# Mutating a minibinder against an AraC/XylS-type helix-turn-helix protein

The target is an HTH araC/xylS-type domain-containing protein from Hyphomicrobiales.

Target sequence: MRAVRLPSSQAVHAVIVASLRHGDATLDSTARALKISARTLQRHLGRMGTSHSEMLAKARLHIACRLLVDSSKRLSDIAKFLGYTNASSFSRAFVRLMKVQPVIYRRQQLARKHGQARHRRPCAIDR

Starting binder sequence: SMSLFEQFGVANYRYLVAAPSDPAGDRALRRRLRRIMNRMDAKYPKTDPTYRKYRHVFDFMFDN

In silico complex, binder last:
């Protein structure tokens, strides 16, 4: 029997990102893409102090923050890409993690780009 | 020996979590992602479902 090499958090993140748009970023689909069982993936993430749902939320948040600042995409388009049902569901999840509405976050970050602030507000999951 | 999909994922992760306000560093990460995407374009048929997922991620994130 060949030893199974456990994926890095970066590899798990990559698979989740690739599956976001179609709502396919489930524990089962992620494990399948990594060629390990869902149980093995779940245990592995648990040993790293996280879970599939936390990894998914982190991936969604990182991408959201980049797109809000670096693009003019509509919130509805961002929400769809991230696998949310609609912009409202996206906004609630974003506020839960960032403690600010996505529209306000975008506005604040764009004001900082105009040279008013030297300190960029980091994404809450940067660690 | 990482697959091209894994290479893209790792590079994209670095891009997403990069903290520095360094335009040269940001351009270098974008350039690396472009190179990996070009290699995927050459290796996989356009109908490959995994390739299409990664192509859509790239297009969405870097088309304004």
């Amino acid at each position: 029997m060949r030893a199974v090499r456990l994926p890095s958090s970066q590899a798990v993140h990559a698979v989740i990102v690739a599956s976001l748009r179609h709502g396919d970023a489930t524990l089962d689909s992620t494990a399948r893409a990594l060629k390990i069982s869902a149980r093995t993936l779940q245990r592995h993430l648990g040993r790293m102090g996280t879970s599939h749902s936390e990894m998914l939320a982190k991936a969604r948040l990182h991408i959201a923050c980049r797109l809000l600042v670096d693009s003019s995409k509509r919130l509805s388009d961002i929400a769809k890409f991230l696998g949310y049902t609609n912009a409202s569901s996206f906004s609630r999840a974003f506020v839960r993690l960032m403690k600010v509405q996505p529209v306000i976050y975008r506005r604040q970050q764009l004001a900082r780009k105009h040279g008013q602030a030297r300190h960029r507000r980091p994404c809450a999951i940067d660690r | 020996s990482m697959s091209l999909f894994e290479q893209f994922g790792v590079a994209n992760y670095r891009y997403l979590v990069a903290a520095p306000s360094d335009p040269a560093g940001d351009r270098a990460l974008r350039r690396r992602l472009r190179r990996i995407m070009n290699r995927m374009d050459a290796k996989y048929p356009k109908t490959d479902p995994t390739y299409r997922k990664y192509r859509h991620v790239f297009d969405f994130m870097f088309d304004n």

None of these binders has been made or assayed, so every structure and binding effect described is a computed prediction.

## G9→W, Y13→T, A18→Q and D26→Y

The mutant with G9→W, Y13→T, A18→Q and D26→Y comes out far behind the starting design in the prediction. It has no reliable placement on the target, so only the original contacts can be read. The binder's Y13 lies against the target's Q10 and H13, and its D26 forms a salt bridge with the target's R66. Threonine offers less surface and tyrosine no charge, while the other mutations enlarge residues that just graze the target. Any could contribute.

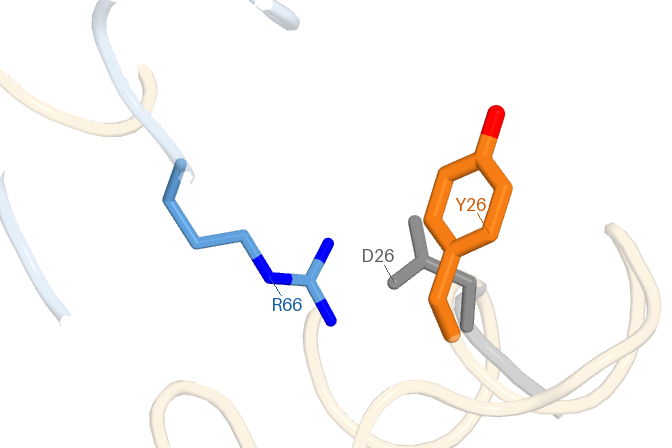
D26→Y beside the target's R66, with the mutant laid onto the earlier pose, the old side chain gray, the new one orange and target residues blue. Each close-up shows one of several predicted models, with close polar atoms joined by dashes; a bond that most other predictions lack is treated as absent in the text.

## Y13→W, Y15→V, F60→L and D63→E

With Y13→W, Y15→V, F60→L and D63→E, predicted binding is greatly reduced, and the pose is again uncertain. In the starting design, the binder's Y15 rests against the target's R66 and hydrogen-bonds to it, while F60 sits among the target's L67, K73, D77 and F81. Exchanging both rings for smaller aliphatic groups plausibly leaves these surfaces poorly covered.

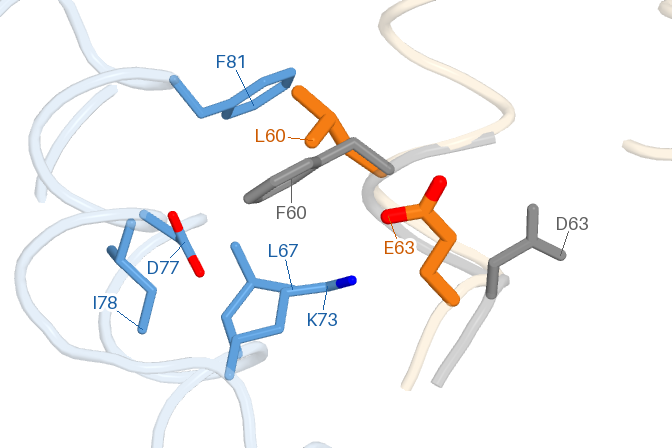
F60→L and D63→E, laid onto the earlier pose, with the target's L67, K73, D77, I78 and F81.

## E6→V, Y54→F and F60→N

Combining E6→V, Y54→F and F60→N ranks far worse and yields no dependable complex. The binder's E6 only brushes the target's A11, and phenylalanine keeps the ring that Y54 sets against the target's A18. The likeliest problem is F60→N, which offers a small polar amide to the target's hydrophobic L67 and F81, although it is not tried alone.

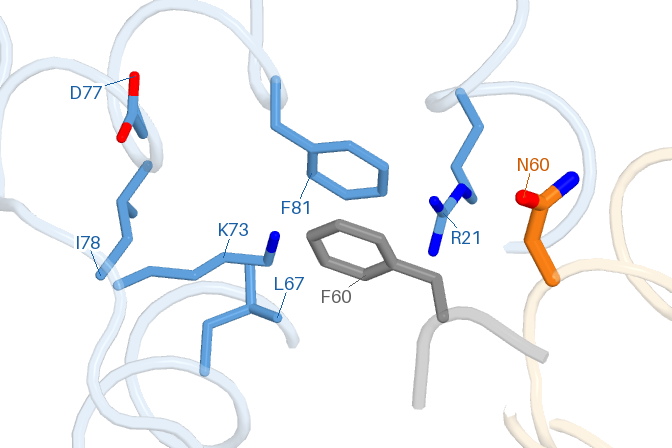
F60→N with the target's R21, L67, K73, D77, I78 and F81.

## G9→P and V57→L

The G9→P and V57→L mutant comes out behind in the prediction. Proline makes fuller contact with the target's A14 than glycine does, but it generally strains a helix. The binder's V57 reaches both V17 and F81 of the target, whereas leucine keeps only F81, and nearby F60 loses the target's D77. Either strain or a poorer fit could be responsible. The starting design remains the running best.

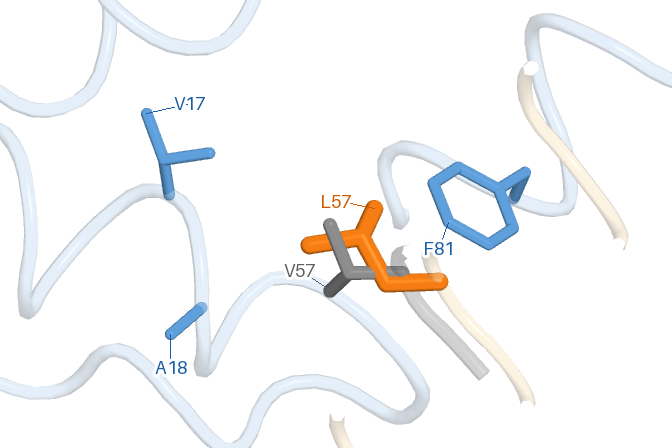
V57→L with the target's V17, A18 and F81.

## V17→R, A18→L, A19→D and P20→F

Predicted binding is improved by V17→R, A18→L, A19→D and P20→F, and all four are carried forward in the new running best. In the binder, R17 keeps valine's contact with the target's H62 and adds a hydrogen bond to it. L18 makes a backbone hydrogen bond to the target's R66, which alanine only skims. Where proline has no lasting contact, F20 lies against the target's R66 and V69, a good setting for a ring, since arginine offers a flat face and valine a nonpolar one.

The binder's D19 stays clear of the target, and Y15 moves a hydrogen bond from the target's R66 to D70. The gain probably reflects a better-seated loop, though no single mutation can be credited.

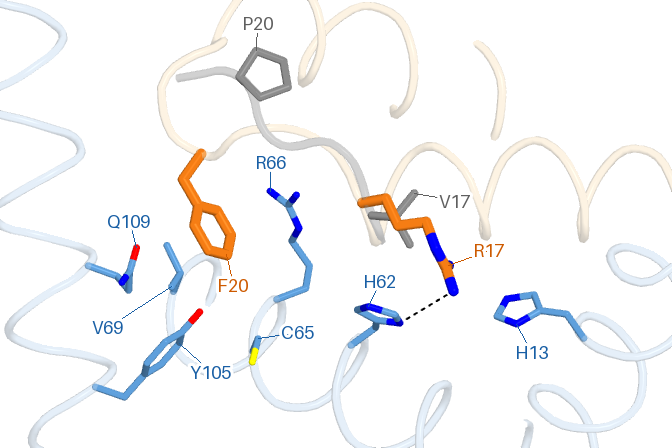
P20→F and V17→R, with the old binder laid onto the new pose, near the target's H13, H62, C65, R66, V69, Y105 and Q109.

## L18→A and K53→M

A mutant carrying L18→A and K53→M ranks far worse than the running best. Returning binder position 18 to alanine removes its backbone hydrogen bond to the target's R66, and R17 loses its bond to the target's H62. This suggests that leucine helps position the loop. M53 keeps lysine's contact with the target's A18 and adds S19, but gives up a charge, so it may share in the loss.

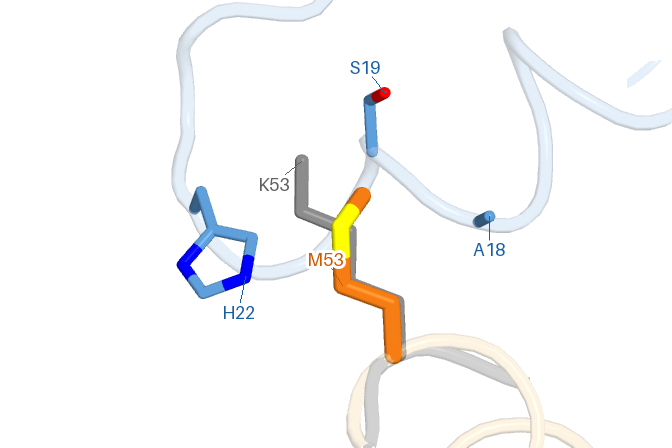
K53→M with the target's A18, S19 and H22.

## Y15→Q and L18→A

Pairing Y15→Q with L18→A greatly reduces predicted binding and leaves the binder without a credible position. In the running best, both residues hydrogen-bond to the target's R66 through their backbones, and Y15 also lies against that arginine and bonds to the target's D70. Glutamine can form hydrogen bonds but has no ring. The previous L18→A mutant still docks, which hints that losing the tyrosine does further harm.

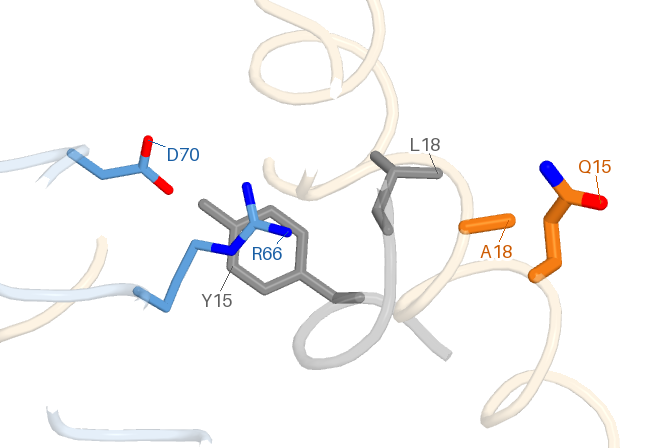
Y15→Q and L18→A, laid onto the earlier pose, with the target's R66 and D70.

## E6→L, V10→A and F60→Y

E6→L, V10→A and F60→Y put the design far behind in the prediction, with no trustworthy pose. The first two alter the binder's first helix where it meets the target's A11 and Q10, respectively. Tyrosine keeps the ring of F60 but adds a hydroxyl, which may be hard to accommodate near the target's L67 and F81. The effects at these two sites cannot be separated.

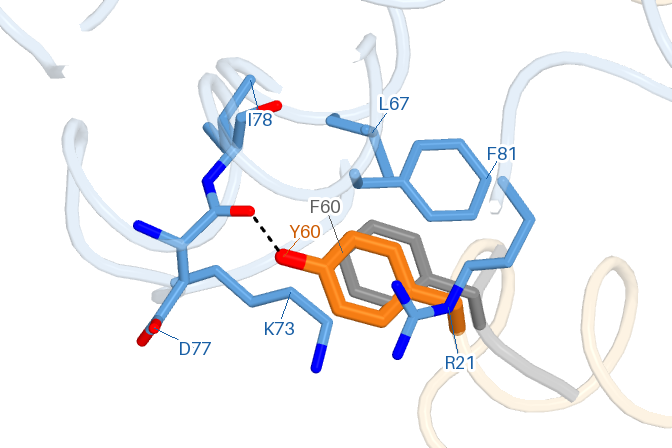
F60→Y with the target's R21, L67, K73, D77, I78 and F81.

## D19→N, P23→D, H56→W and F60→L

The mutant with D19→N, P23→D, H56→W and F60→L ranks worse. Binder positions 19 and 23 have no persistent target contact before or after. W56 adds contact with the target's L20 but lacks histidine's hydrogen bond to the target's R21. L60 retains the target's L67 and F81 while losing K73 and D77, backbone hydrogen bond included, so leucine appears to fill only part of the site. The binder's R30 also ends up near the target's R66, a potentially repulsive pairing.

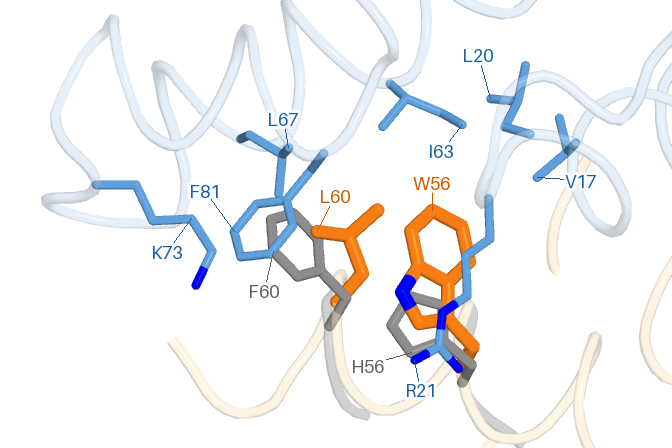
F60→L and H56→W with the target's V17, L20, R21, I63, L67, K73 and F81.

## P23→D and D63→G

With P23→D and D63→G, the design comes out ahead in the prediction and becomes the running best, keeping both mutations. Neither binder position touches the target consistently, before or after, so contacts do not explain the gain. P23→D also appears in the previous mutant, which suggests that the loss there stems from its accompanying mutations.

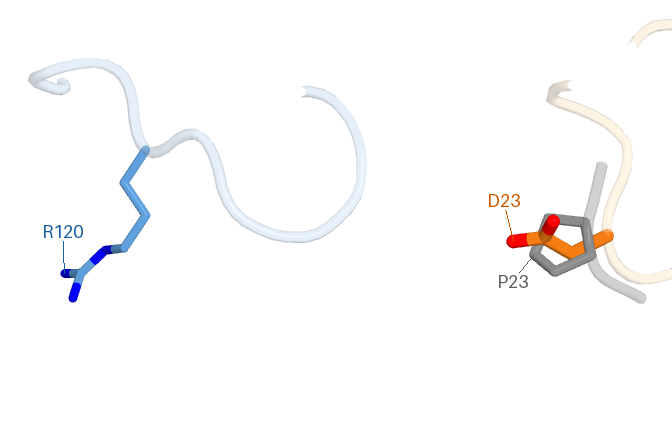
P23→D with the target's R120.

## E6→F, G9→A, V10→L and L18→M

Predicted binding is sharply reduced by E6→F, G9→A, V10→L and L18→M. The binder's F6 still meets the target's A11 but cannot reproduce glutamate's hydrogen bond to the target's S8. A9 and L10 contact the target's A14 and Q10, and M18 preserves the backbone bond to its R66. Hydrogen bonds from the binder's N12 to the target's H13, and from the binder's Y54 to the backbone of the target's A14, disappear. The added bulk may shift the first helix.

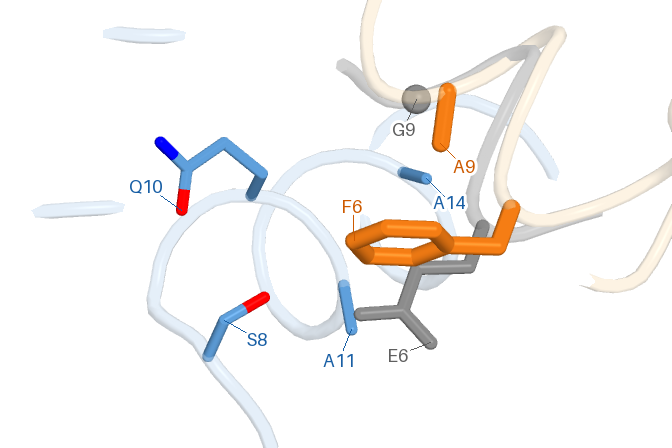
E6→F and G9→A with the target's S8, Q10, A11 and A14.

## D26→A, N38→D and F62→Y

The D26→A, N38→D and F62→Y mutant ranks better, and all three mutations pass into the new running best. The binder's D26, originally paired with the target's R66, by now sits close to the target's negatively charged D70. Alanine removes that clash of like charges, a plausible source of the gain. Binder positions 38 and 62 make no stable target contact, though indirect effects remain possible.

The hydrogen bonds of the binder's N12 and Y54 are lost here too, so their loss is unlikely to explain the previous result by itself.

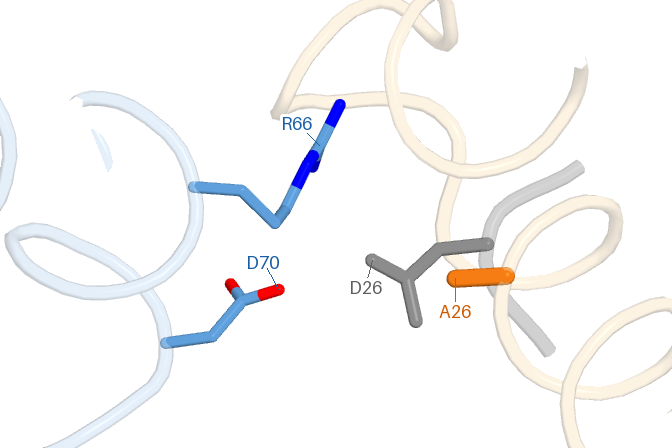
D26→A with the target's R66 and D70.

## N12→H and F20→M

Introducing N12→H and F20→M leaves the design well behind in the prediction. The binder's H12 gains contact with the target's V17 and a hydrogen bond to its backbone, but the binder's E6, V10 and K53 lose their contacts, suggesting a shifted pose. M20 keeps the target's C65, R66 and V69 yet misses R120, which phenylalanine reaches. A flexible chain may be a poor substitute for a ring among these arginines.

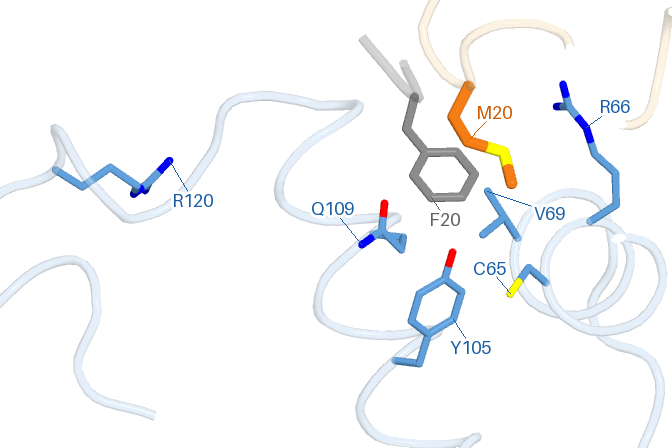
F20→M with the target's C65, R66, V69, Y105, Q109 and R120.

## N12→F and Y54→F

N12→F with Y54→F reduces predicted binding. The binder's F12 settles against the target's V17 and I63, while its M61 moves from that same I63 to L67, as though displaced. F54 retains the contact with the target's A18, and the binder's K53 gains a salt bridge to the target's D24. These mostly favorable-looking contacts do not clearly account for the decline.

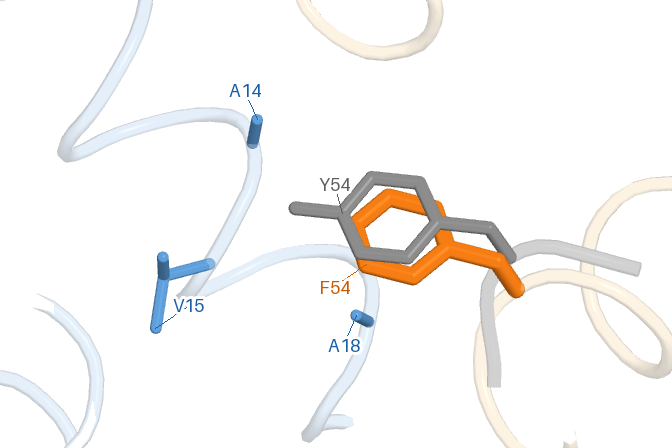
Y54→F with the target's A14, V15 and A18.

## L16→D, V57→Y and F60→M

The combination of L16→D, V57→Y and F60→M ranks much worse. The binder's L16 nestles among the target's H62, I63 and R66, whereas aspartate makes only a backbone hydrogen bond to R66, probably leaving a nonpolar patch uncovered. Y57 extends to the target's I63, and the binder's M61 shifts away from the target's F81. M60 loses the target's D77 and the backbone bond to its K73.

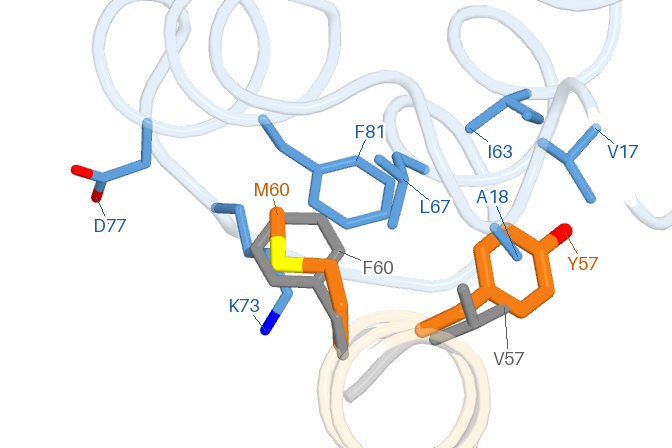
F60→M and V57→Y with the target's V17, A18, I63, L67, K73, D77 and F81.

## L18→V, F20→M, V57→T and M61→Q

L18→V, F20→M, V57→T and M61→Q together cause a large drop in predicted binding. The binder's V18 keeps the backbone bond to the target's R66, but M20 again misses the target's R120. T57, similar to valine in shape but polar, only grazes the target's V17 and F81, and Q61 loses the target's I63. A new salt bridge from the binder's D23 to the target's K113 apparently cannot offset the thinner hydrophobic contact.

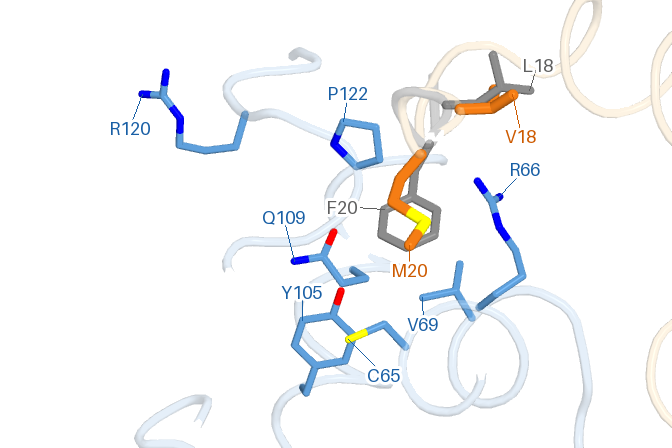
F20→M and L18→V with the target's C65, R66, V69, Y105, Q109, R120 and P122.

## F60→A and M61→L

With F60→A and M61→L, the mutant comes out far behind in the prediction. The binder's A60 preserves the backbone hydrogen bond to the target's K73, but its side chain reaches only the target's F81. L61 trades the target's I63 and F81 for L67. The backbone bond thus seems insufficient without side chains that fill the surrounding surface.

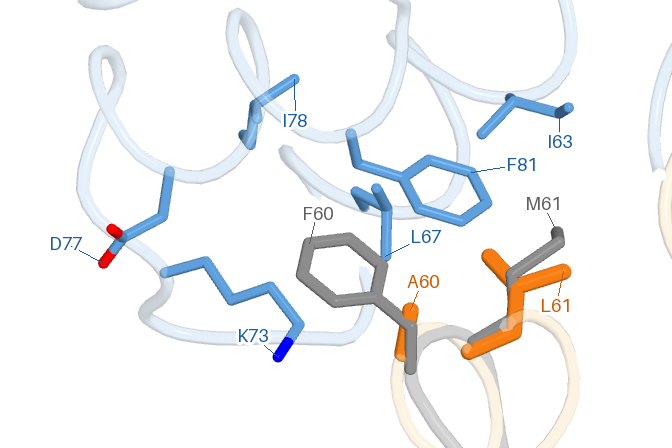
F60→A and M61→L with the target's I63, L67, K73, D77, I78 and F81.

## What the target asks of a binder

The best design overall carries V17→R, A18→L, A19→D, P20→F, P23→D, D26→A, N38→D, F62→Y and D63→G. It ranks far better than the start, and its interface is predicted with confidence.

Final binder sequence: SMSLFEQFGVANYRYLRLDFSDDAGARALRRRLRRIMDRMDAKYPKTDPTYRKYRHVFDFMYGN

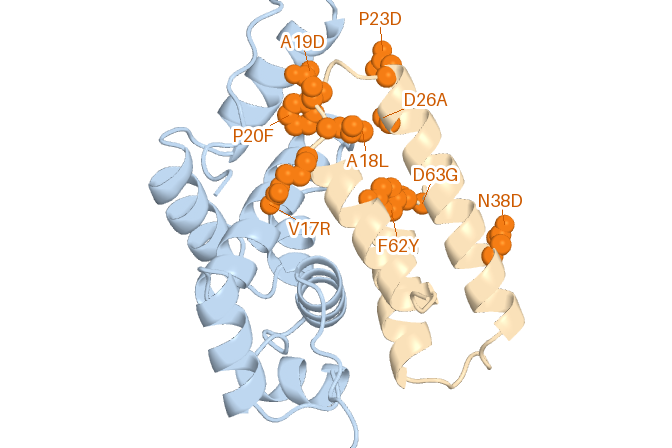
The final complex, with the target pale blue, the binder pale orange and side chains that differ from the start as orange spheres.

Since mutations are always tried in groups, the preferences at individual positions are inferences. Around the target's R66, the predictions favor a binder with tyrosine at 15, also bonding to the target's D70, leucine at 16 against the target's H62 and I63, leucine at 18 in the loop, and phenylalanine at 20 against the target's C65, V69 and R120.

Around the target's F81, they favor nonpolar residues of matching shape on the binder's third helix: compact valine at 57, phenylalanine at 60 and methionine at 61. Every mutant that replaces F60 ranks worse, even the one with tyrosine. The binder's H56 borders this patch at the target's R21, while E6, V10, Y13, K53 and Y54 cover the target's helix from Q10 to A18, where no tested change is retained.

The predictions argue against polar substitutions at binder positions 16, 57, 60 and 61, against giving up the rings at 15, 20 and 60, and against extra bulk at 9 or 12. They also favor keeping negative charge away from the target's D70, as the small, neutral alanine at binder position 26 does.